Tuning an antibody Fv against HypA

A tryptophan on a beta strand is the landmark of our site, which also takes in a helix and a run of charged residues. The target is HypA, a bacterial hydrogenase maturation factor. Every structure and every change in binding here is computed, not measured.

Here is the target: MSICEGILQVMEEQAASQQFKRVKSVWLEIGPLAGVELDALRFGFDVVTRDSLADGARLEIIEMPGTAWCLACSKSVPIRQRFDACPECGSFQLQITGGDELRIKELEVD

And here is the starting Fv: VH: QVQLVQSGAEVKKPGASVKVSCKAFGYVILFYKTHWVRQAPGQGLEWVGWINNYNGDTNYAQKFQGRVTMTRDTSISTAYMELSRLRSDDTAVYYCARADKESNALDIWGQGTMVTVSS VL: DIQMTQSPSSVSASVGDRVTIACRASESIINNLNWYQQRPGKAPQLLIYAASSLQSGVPSRFSGSGSGTDFTLTINSLQPEDFATYYCQQAFTSPPTFGGGTKLEIK

Here is the predicted structure of the unmutated complex.
């Protein structure tokens, strides 16, 4: 199942339970470690939602920061990729604490 | 209604493998990690690992590394845990659980699958 | 790995009592502490996340407190359905680890 098919399925299930018929906007939270190609996602969203309850809906992407806990420094540090070194001390003893998000944050509906 | 429904109890001999399924209802598993936690009879909870249902990434507890494989099929809303080279001390109830997308707390649990390993 | 130590291992109490259960982490987990209830023969259920946030549908007689390494679950005015085993769990680092459990028994 693609991300866009998954988004459409969530919208359809929410429409049935919340009894709305149109989606105007979708907000996603996506981290740098989620493995999502954002340009491909935007294109796929337009294609998959065509002739659906979300046809013509806006897709808003909130890019989440990559974060890790450095065991050497005992503090939270930013990261951009898996296997990055700590930007403060150069240690590779990092535990990822954020940045693998892929979730629907909010729908704006009619 | 959100729920996780697991496959039925299994009796296995030492050295065999077991594969437990965990089917989700009421939500799209693509957007959540699935955790596996086990509980030996009369014992506490022990984390086995998690799978990211979107990309298939896994994280296993060290004691299970090399013996456990977690997979999923998002088209049928199902996660799987396979444990190989079973030993008598693998006898436990195995739970799947959904990690909440914001808190990462295990907010929905399956009913558990009893796996008994005996000669 | 972060070790989680619960105390006491068991408690006897009566309906209407106030009970406090402690959980200690071997190193700071900030507020990344969850509490679960497990009734006999049932799967665990989430009670509290982020040390003090009450899960939807959980009665207000349950509360959590603490930060850093020391955490407390408090149950005010025990009800018959509260006799269960309670587990803390850190969600700060991999692997997530559970406390040994506290069995709450009727007196």
């Amino acid at each position: 199942m693609s991300i866009c098919e998954g988004i459409l399925q969530v919208m359809e299930e929410q429409a049935a339970s919340q009894q709305f018929k149109r989606v105007k906007s979708v907000w996603l939270e996506i981290g740098p470690l989620a493995g999502v190609e954002l340009d491909a996602l935007r294109f796929g969203f337009d294609v998959v939602t065509r002739d659906s309850l979300a046809d013509g809906a806006r897709l808003e992407i909130i890019e989440m920061p990559g974060t890790a806990w450095c065991l050497a420094c005992s503090k939270s540090v930013p990261i951009r990729q898996r296997f990055d070194a700590c930007p403060e001390c150069g240690s590779f003893q990092l535990q990822i604490t954020g940045g693998d998000e892929l979730r629907i944050k909010e729908l704006e509906v009619d | 209604q959100v729920q996780l429904v697991q496959s039925g109890a299994e009796v296995k001999k030492p050295g065999a493998s077991v594969k437990v399924s965990c089917k989700a209802f009421g939500y799209v598993i693509l957007f959540y990690k699935t955790h596996w936690v086990r509980q030996a009879p009369g014992q506490g909870l022990e984390w086995v690992g998690w799978i990211n249902n979107y990309n298939g990434d896994t994280n296993y507890a060290q004691k299970f590394q090399g013996r456990v494989t977690m997979t999923r099929d998002t088209s049928i809303s199902t996660a799987y845990m396979e444990l190989s080279r079973l030993r008598s001390d693998d006898t436990a109830v195995y739970y799947c659980a959904r990690a909440d997308k914001e808190s990462n707390a295990l907010d929905i649990w399956g009913q558990g699958t009893m796996v008994t390993v005996s000669s | 790995d972060i070790q989680m130590t619960q105390s006491p291992s068991s408690v006897s109490a009566s309906v209407g009592d106030r009970v406090t259960i402690a959980c200690r982490a071997s190193e700071s987990i900030i507020n990344n502490l969850n509490w679960y209830q497990q009734r006999p023969g049932k799967a665990p259920q989430l009670l509290i996340y982020a040390a003090s946030s009450l899960q939807s549908g959980v009665p207000s007689r349950f509360s959590g407190s603490g930060s850093g390494t020391d955490f407390t679950l408090t149950i005010n005015s025990l009800q018959p359905e509260d006799f269960a085993t309670y587990y803390c769990q850190q969600a700060f680092t991999s692997p997530p680890t559970f406390g040994g459990g506290t069995k709450l028994e009727i007196k």

Binder residues carry the label VH or VL and are numbered sequentially along each chain; unlabelled residues are HypA's. We compare each step with the baseline, the best design so far.

Step 1. We begin in CDR-H2 with VH Y54->L, where the tyrosine rests against I3, V36 and L102. The modelled interface improves greatly, and this becomes the baseline. Leucine touches I3, A34 and E101, while VH K33 gains a salt bridge to E101 and VH N52 a hydrogen bond to the D100 backbone. The smaller side chain probably lets its neighbours settle against this acidic loop.

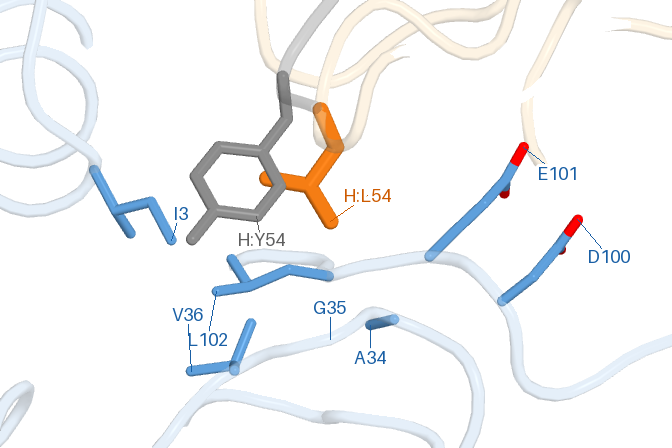
VH Y54->L near I3, A34, V36 and E101, with the old side chain gray, the new one orange and target residues blue. Here and below, any dashes link polar atoms that lie close in one sampled model; the text counts only contacts that most of the models share.

Step 2. VH F31->Y adds a hydroxyl to a CDR-H1 ring nestled among L102 and the helix residues G6, I7 and V10. Predicted binding is far weaker, so phenylalanine stays. The variant cannot be placed reliably on HypA, perhaps because this greasy pocket offers a hydroxyl no partner.

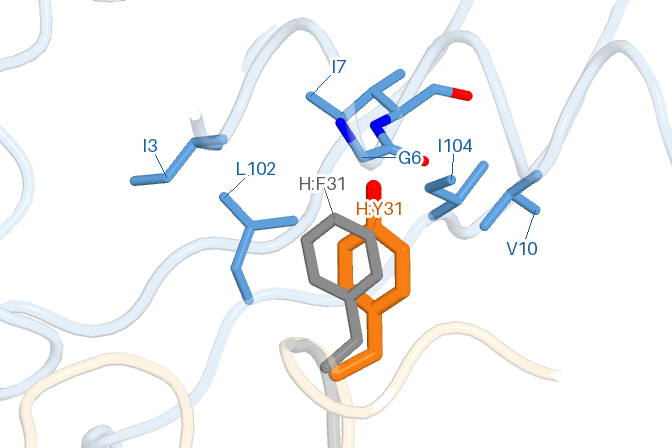
VH F31->Y, overlaid on the baseline pose, with G6, I7, V10 and L102.

Step 3. Nearby, VH Y27->Q replaces a tyrosine that only grazes E13. The predicted loss is large, no dependable binding position emerges, and we keep tyrosine. So faint a contact does not explain this, though the ring may help shape CDR-H1.

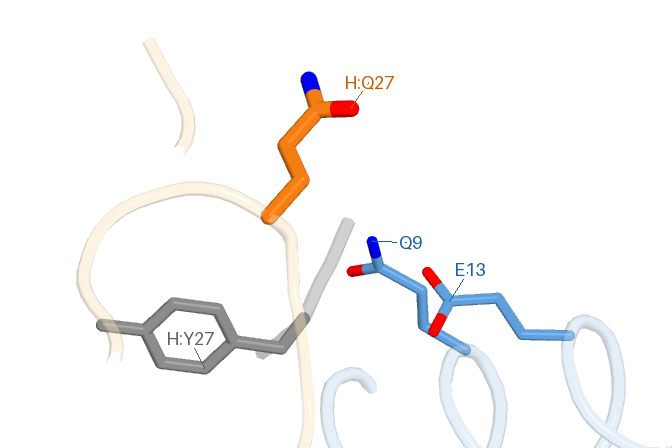
VH Y27->Q beside Q9 and E13.

Step 4. VH F31->R puts arginine where phenylalanine meets G6, I7, V10 and L102. This is predicted to impair binding severely, and the baseline stands. The structure of the complex is uncertain, but burying a charge among nonpolar residues is likely to be costly.

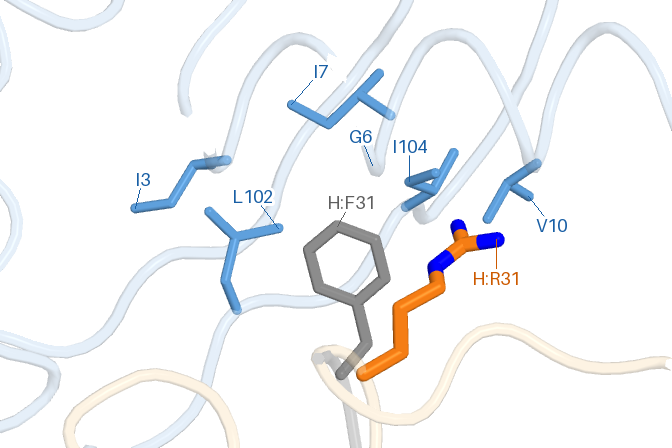
VH F31->R, overlaid on the baseline pose, among I7, V10 and L102.

Step 5. In CDR-H2, VH D57->L changes an aspartate that forms a salt bridge with R82. Predicted affinity is much lower, so aspartate remains. There is no trustworthy arrangement to inspect; since leucine is similar in size, the missing charge is the likely cause.

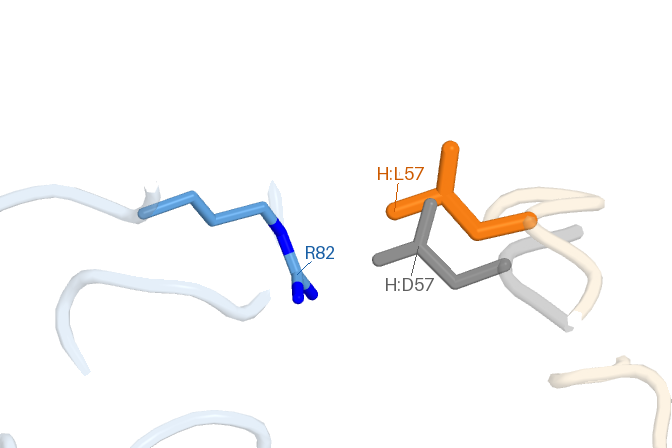
VH D57->L next to R82.

Step 6. VH E102->R, in CDR-H3, replaces a glutamate paired with the target's R103. The modelled interface deteriorates sharply, and we set the mutation aside. The Fv finds no convincing position, plausibly because attraction has become repulsion between arginines.

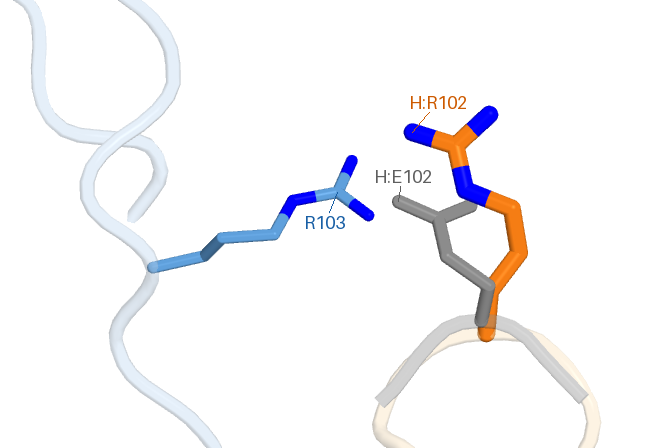
VH E102->R, overlaid on the baseline pose, with R103.

Step 7. Back in CDR-H2, VH N52->H alters the asparagine that hydrogen bonds to the D100 backbone. The result is a large predicted loss, and asparagine stays. Histidine keeps that bond and leans on D100, but VH K33 loses its bridge to E101, and VH L54 trades E101 for L102. The bulkier ring seems to disturb the fit along the acidic loop.

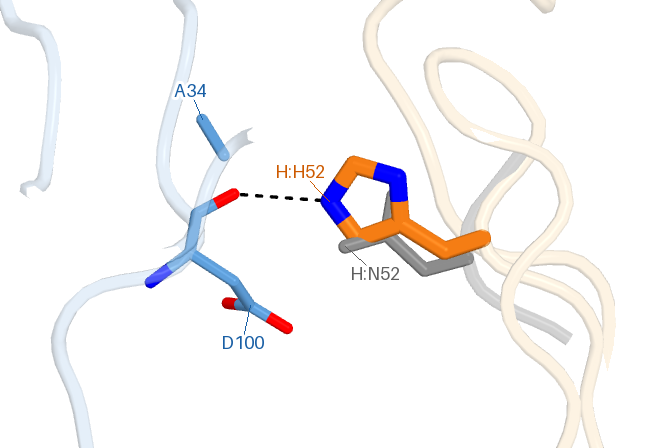
VH N52->H near A34 and D100.

Step 8. Now to CDR-L3 and VL F92->L, where phenylalanine lies against our tryptophan, W69. Predicted binding is stronger, and we carry leucine forward. It still touches W69, VL I30 joins it there, and VH L54 reaches L102. A smaller hydrophobic group may let VL close around the indole ring more snugly.

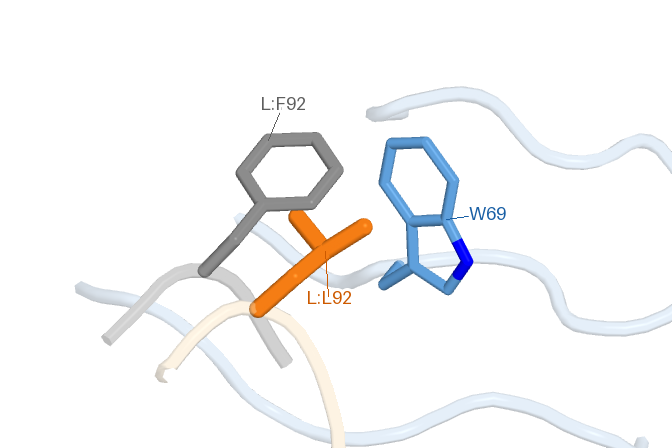
VL F92->L beside W69.

Step 9. VH K101->Q changes a CDR-H3 lysine that hydrogen bonds to the L102 backbone. We get a predicted gain and a new baseline. Glutamine gives up that bond and lies along R103. Removing a positive charge beside the arginine probably outweighs the lost bond.

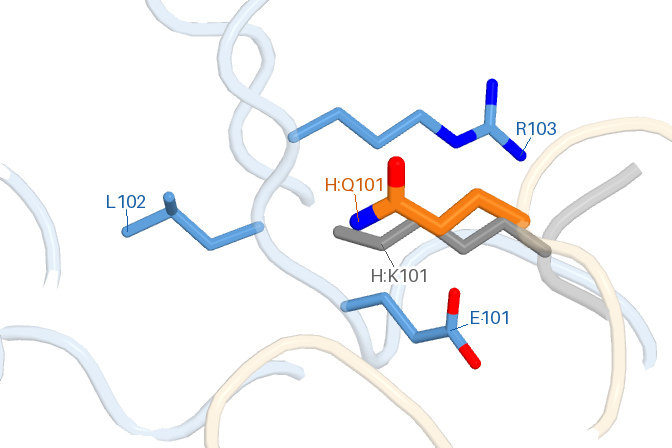
VH K101->Q with the target's E101, L102 and R103.

Step 10. VH V28->L enlarges a CDR-H1 valine that sits against Q9 and V10. Predicted affinity is far lower, so we retain valine. The variant has no reliable placement; a longer side chain may simply lack room against the helix.

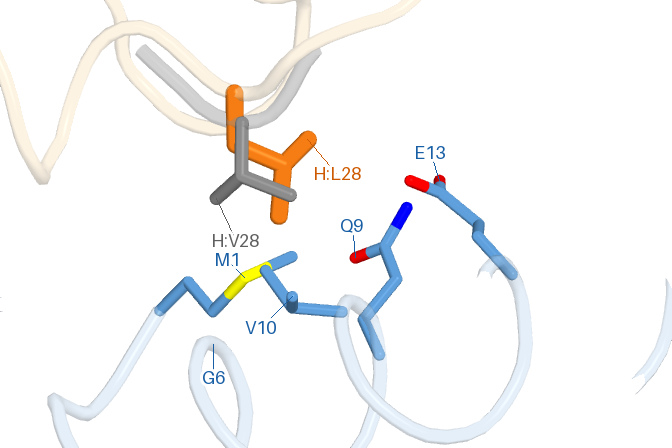
VH V28->L near G6, Q9 and V10.

Step 11. VH K33->Y replaces the CDR-H1 lysine that forms salt bridges with D100 and E101. The modelled interface deteriorates greatly, leaving the baseline unchanged. Tyrosine touches and hydrogen bonds to D100, and VL T93 picks up Q95, but the bridges vanish. So do the VH N52 bond to D100 and the contacts of VH L30 with I3 and VH L54 with A34. A bulky neutral ring apparently cannot stand in for the charge here.

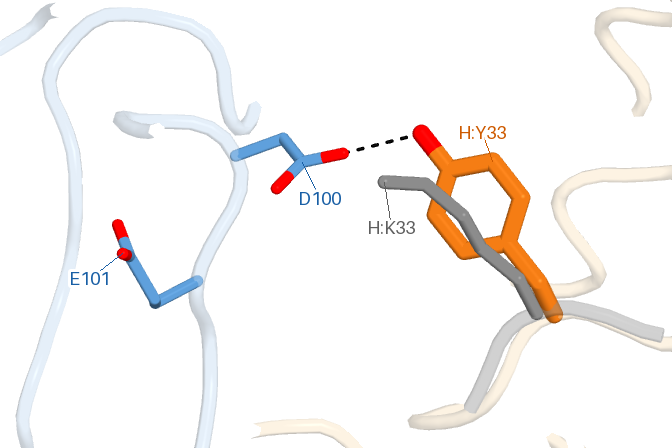
VH K33->Y facing D100 and E101.

Step 12. VH F31->L swaps the ring against G6, I7, V10 and L102 for a branched aliphatic chain. Predicted binding is much weaker, the binding position becomes uncertain, and phenylalanine stays. Taken with tyrosine and arginine, this suggests the pocket needs the shape of phenylalanine as well as its nonpolar character.

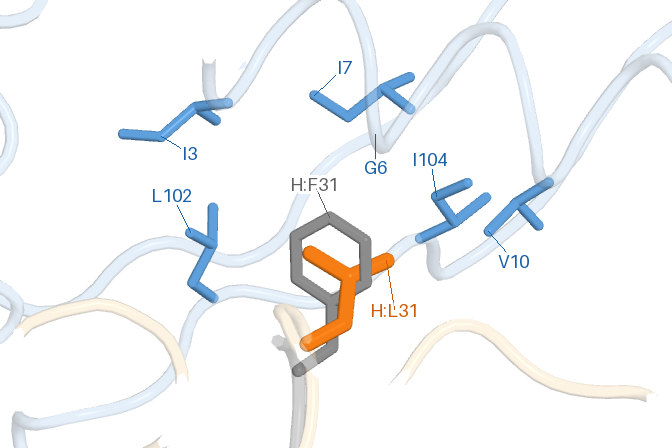
VH F31->L among G6, I7, V10 and L102.

Step 13. Two mutations come together, VH N104->K in CDR-H3 and VL T93->I in CDR-L3. The asparagine has no lasting contact with HypA, and the threonine touches W69. The pair is predicted to improve binding, and both enter the baseline. Lysine forms a salt bridge with E101, isoleucine spans W69 and L71, and VH Q101 gains a hydrogen bond to the L102 backbone. Charge pairing and wider hydrophobic contact could each help, but we cannot divide the credit.

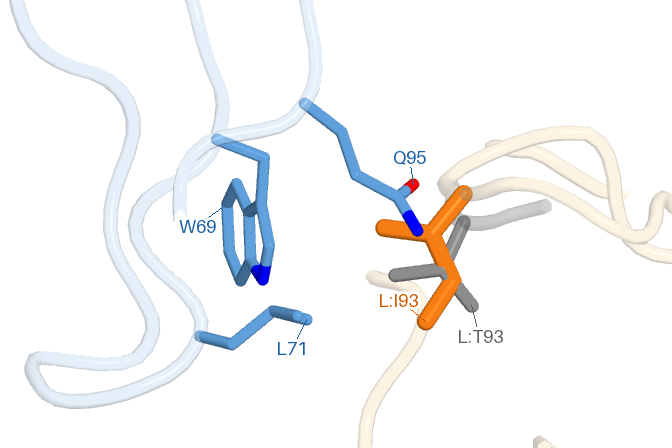
VL T93->I with W69, L71 and Q95.

Step 14. VH E102->D shortens the acid that lies against R103 and pairs with its charge. Predicted affinity is essentially unchanged, and we keep glutamate. Aspartate holds the salt bridge without the packing, suggesting that charge matters more here than length.

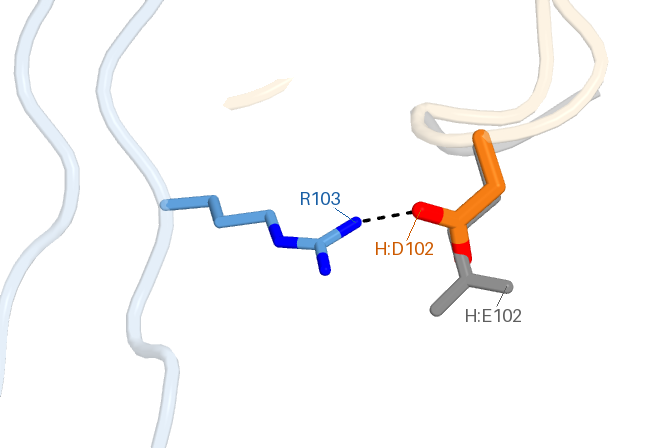
VH E102->D beside R103.

Step 15. In CDR-H1, VH L30->M changes a leucine touching I3. Predicted binding stays about level, so leucine remains. Methionine spreads across M1, S2, I3 and G6, but the framework residue VH T74 loses its hydrogen bond to the M1 backbone. These effects may cancel.

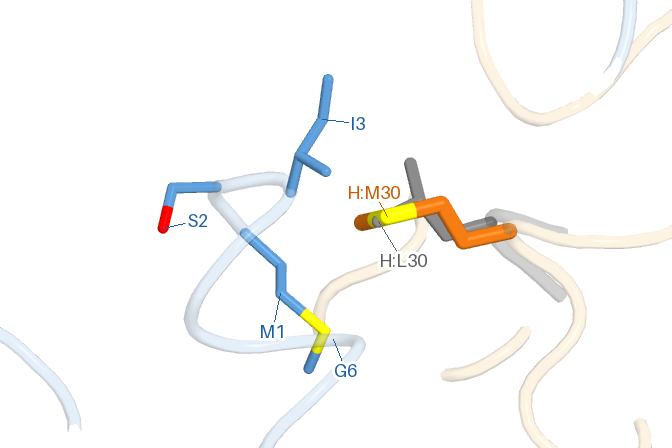
VH L30->M along M1, S2, I3 and G6.

Step 16. VH V28->S puts a small polar residue where valine meets Q9 and V10. This is predicted to impair binding, and valine stays. Serine only brushes V10, and VH T74 loses its bond to M1, although VH F31 gains contact with I104. Given the leucine result too, this spot appears to suit a compact hydrophobic side chain.

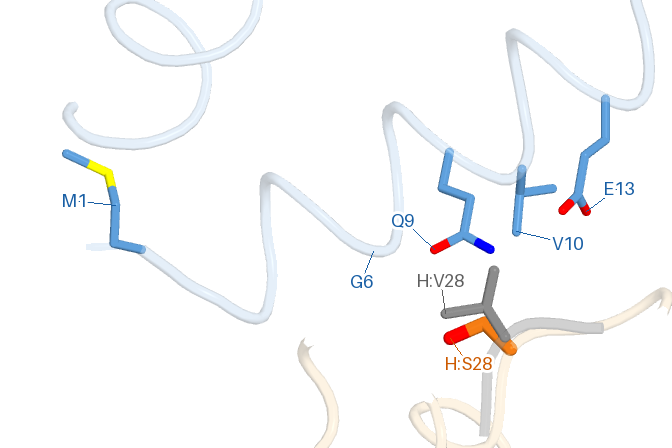
VH V28->S near M1, Q9 and V10.

The best design overall is the baseline from step 13, carrying VH Y54->L, VH K101->Q, VH N104->K, VL F92->L and VL T93->I. Its predicted binding is far stronger than that of the starting Fv, and its interface is modelled with confidence.

Here is its sequence: VH: QVQLVQSGAEVKKPGASVKVSCKAFGYVILFYKTHWVRQAPGQGLEWVGWINNLNGDTNYAQKFQGRVTMTRDTSISTAYMELSRLRSDDTAVYYCARADQESKALDIWGQGTMVTVSS VL: DIQMTQSPSSVSASVGDRVTIACRASESIINNLNWYQQRPGKAPQLLIYAASSLQSGVPSRFSGSGSGTDFTLTINSLQPEDFATYYCQQALISPPTFGGGTKLEIK

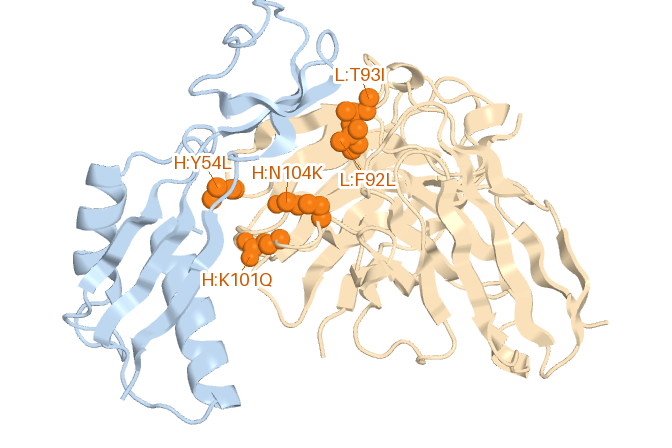
The whole final complex, with HypA pale blue, the Fv pale orange and the side chains that differ from the start as orange spheres.

So what does HypA want? At its helix, the predictions favor closely fitted hydrophobic residues: phenylalanine at VH 31 and valine at VH 28, with either leucine or methionine at VH 30. They also favor keeping VH Y27, despite its faint contact.

Around the charged residues, they favor complementary partners: VH K33 for D100 and E101, VH D57 for R82, and an acid at VH 102 with neutral glutamine at VH 101 for R103. Beside the acidic loop, they prefer VH N52 and VH L54 to the rings tried there. At W69 they favor leucine at VL 92, while VL I93 there and VH K104 opposite E101 are supported only as a pair.

The predictions argue against removing or reversing the paired charges, crowding the acidic loop, and changing the size or polarity of VH F31 and VH V28.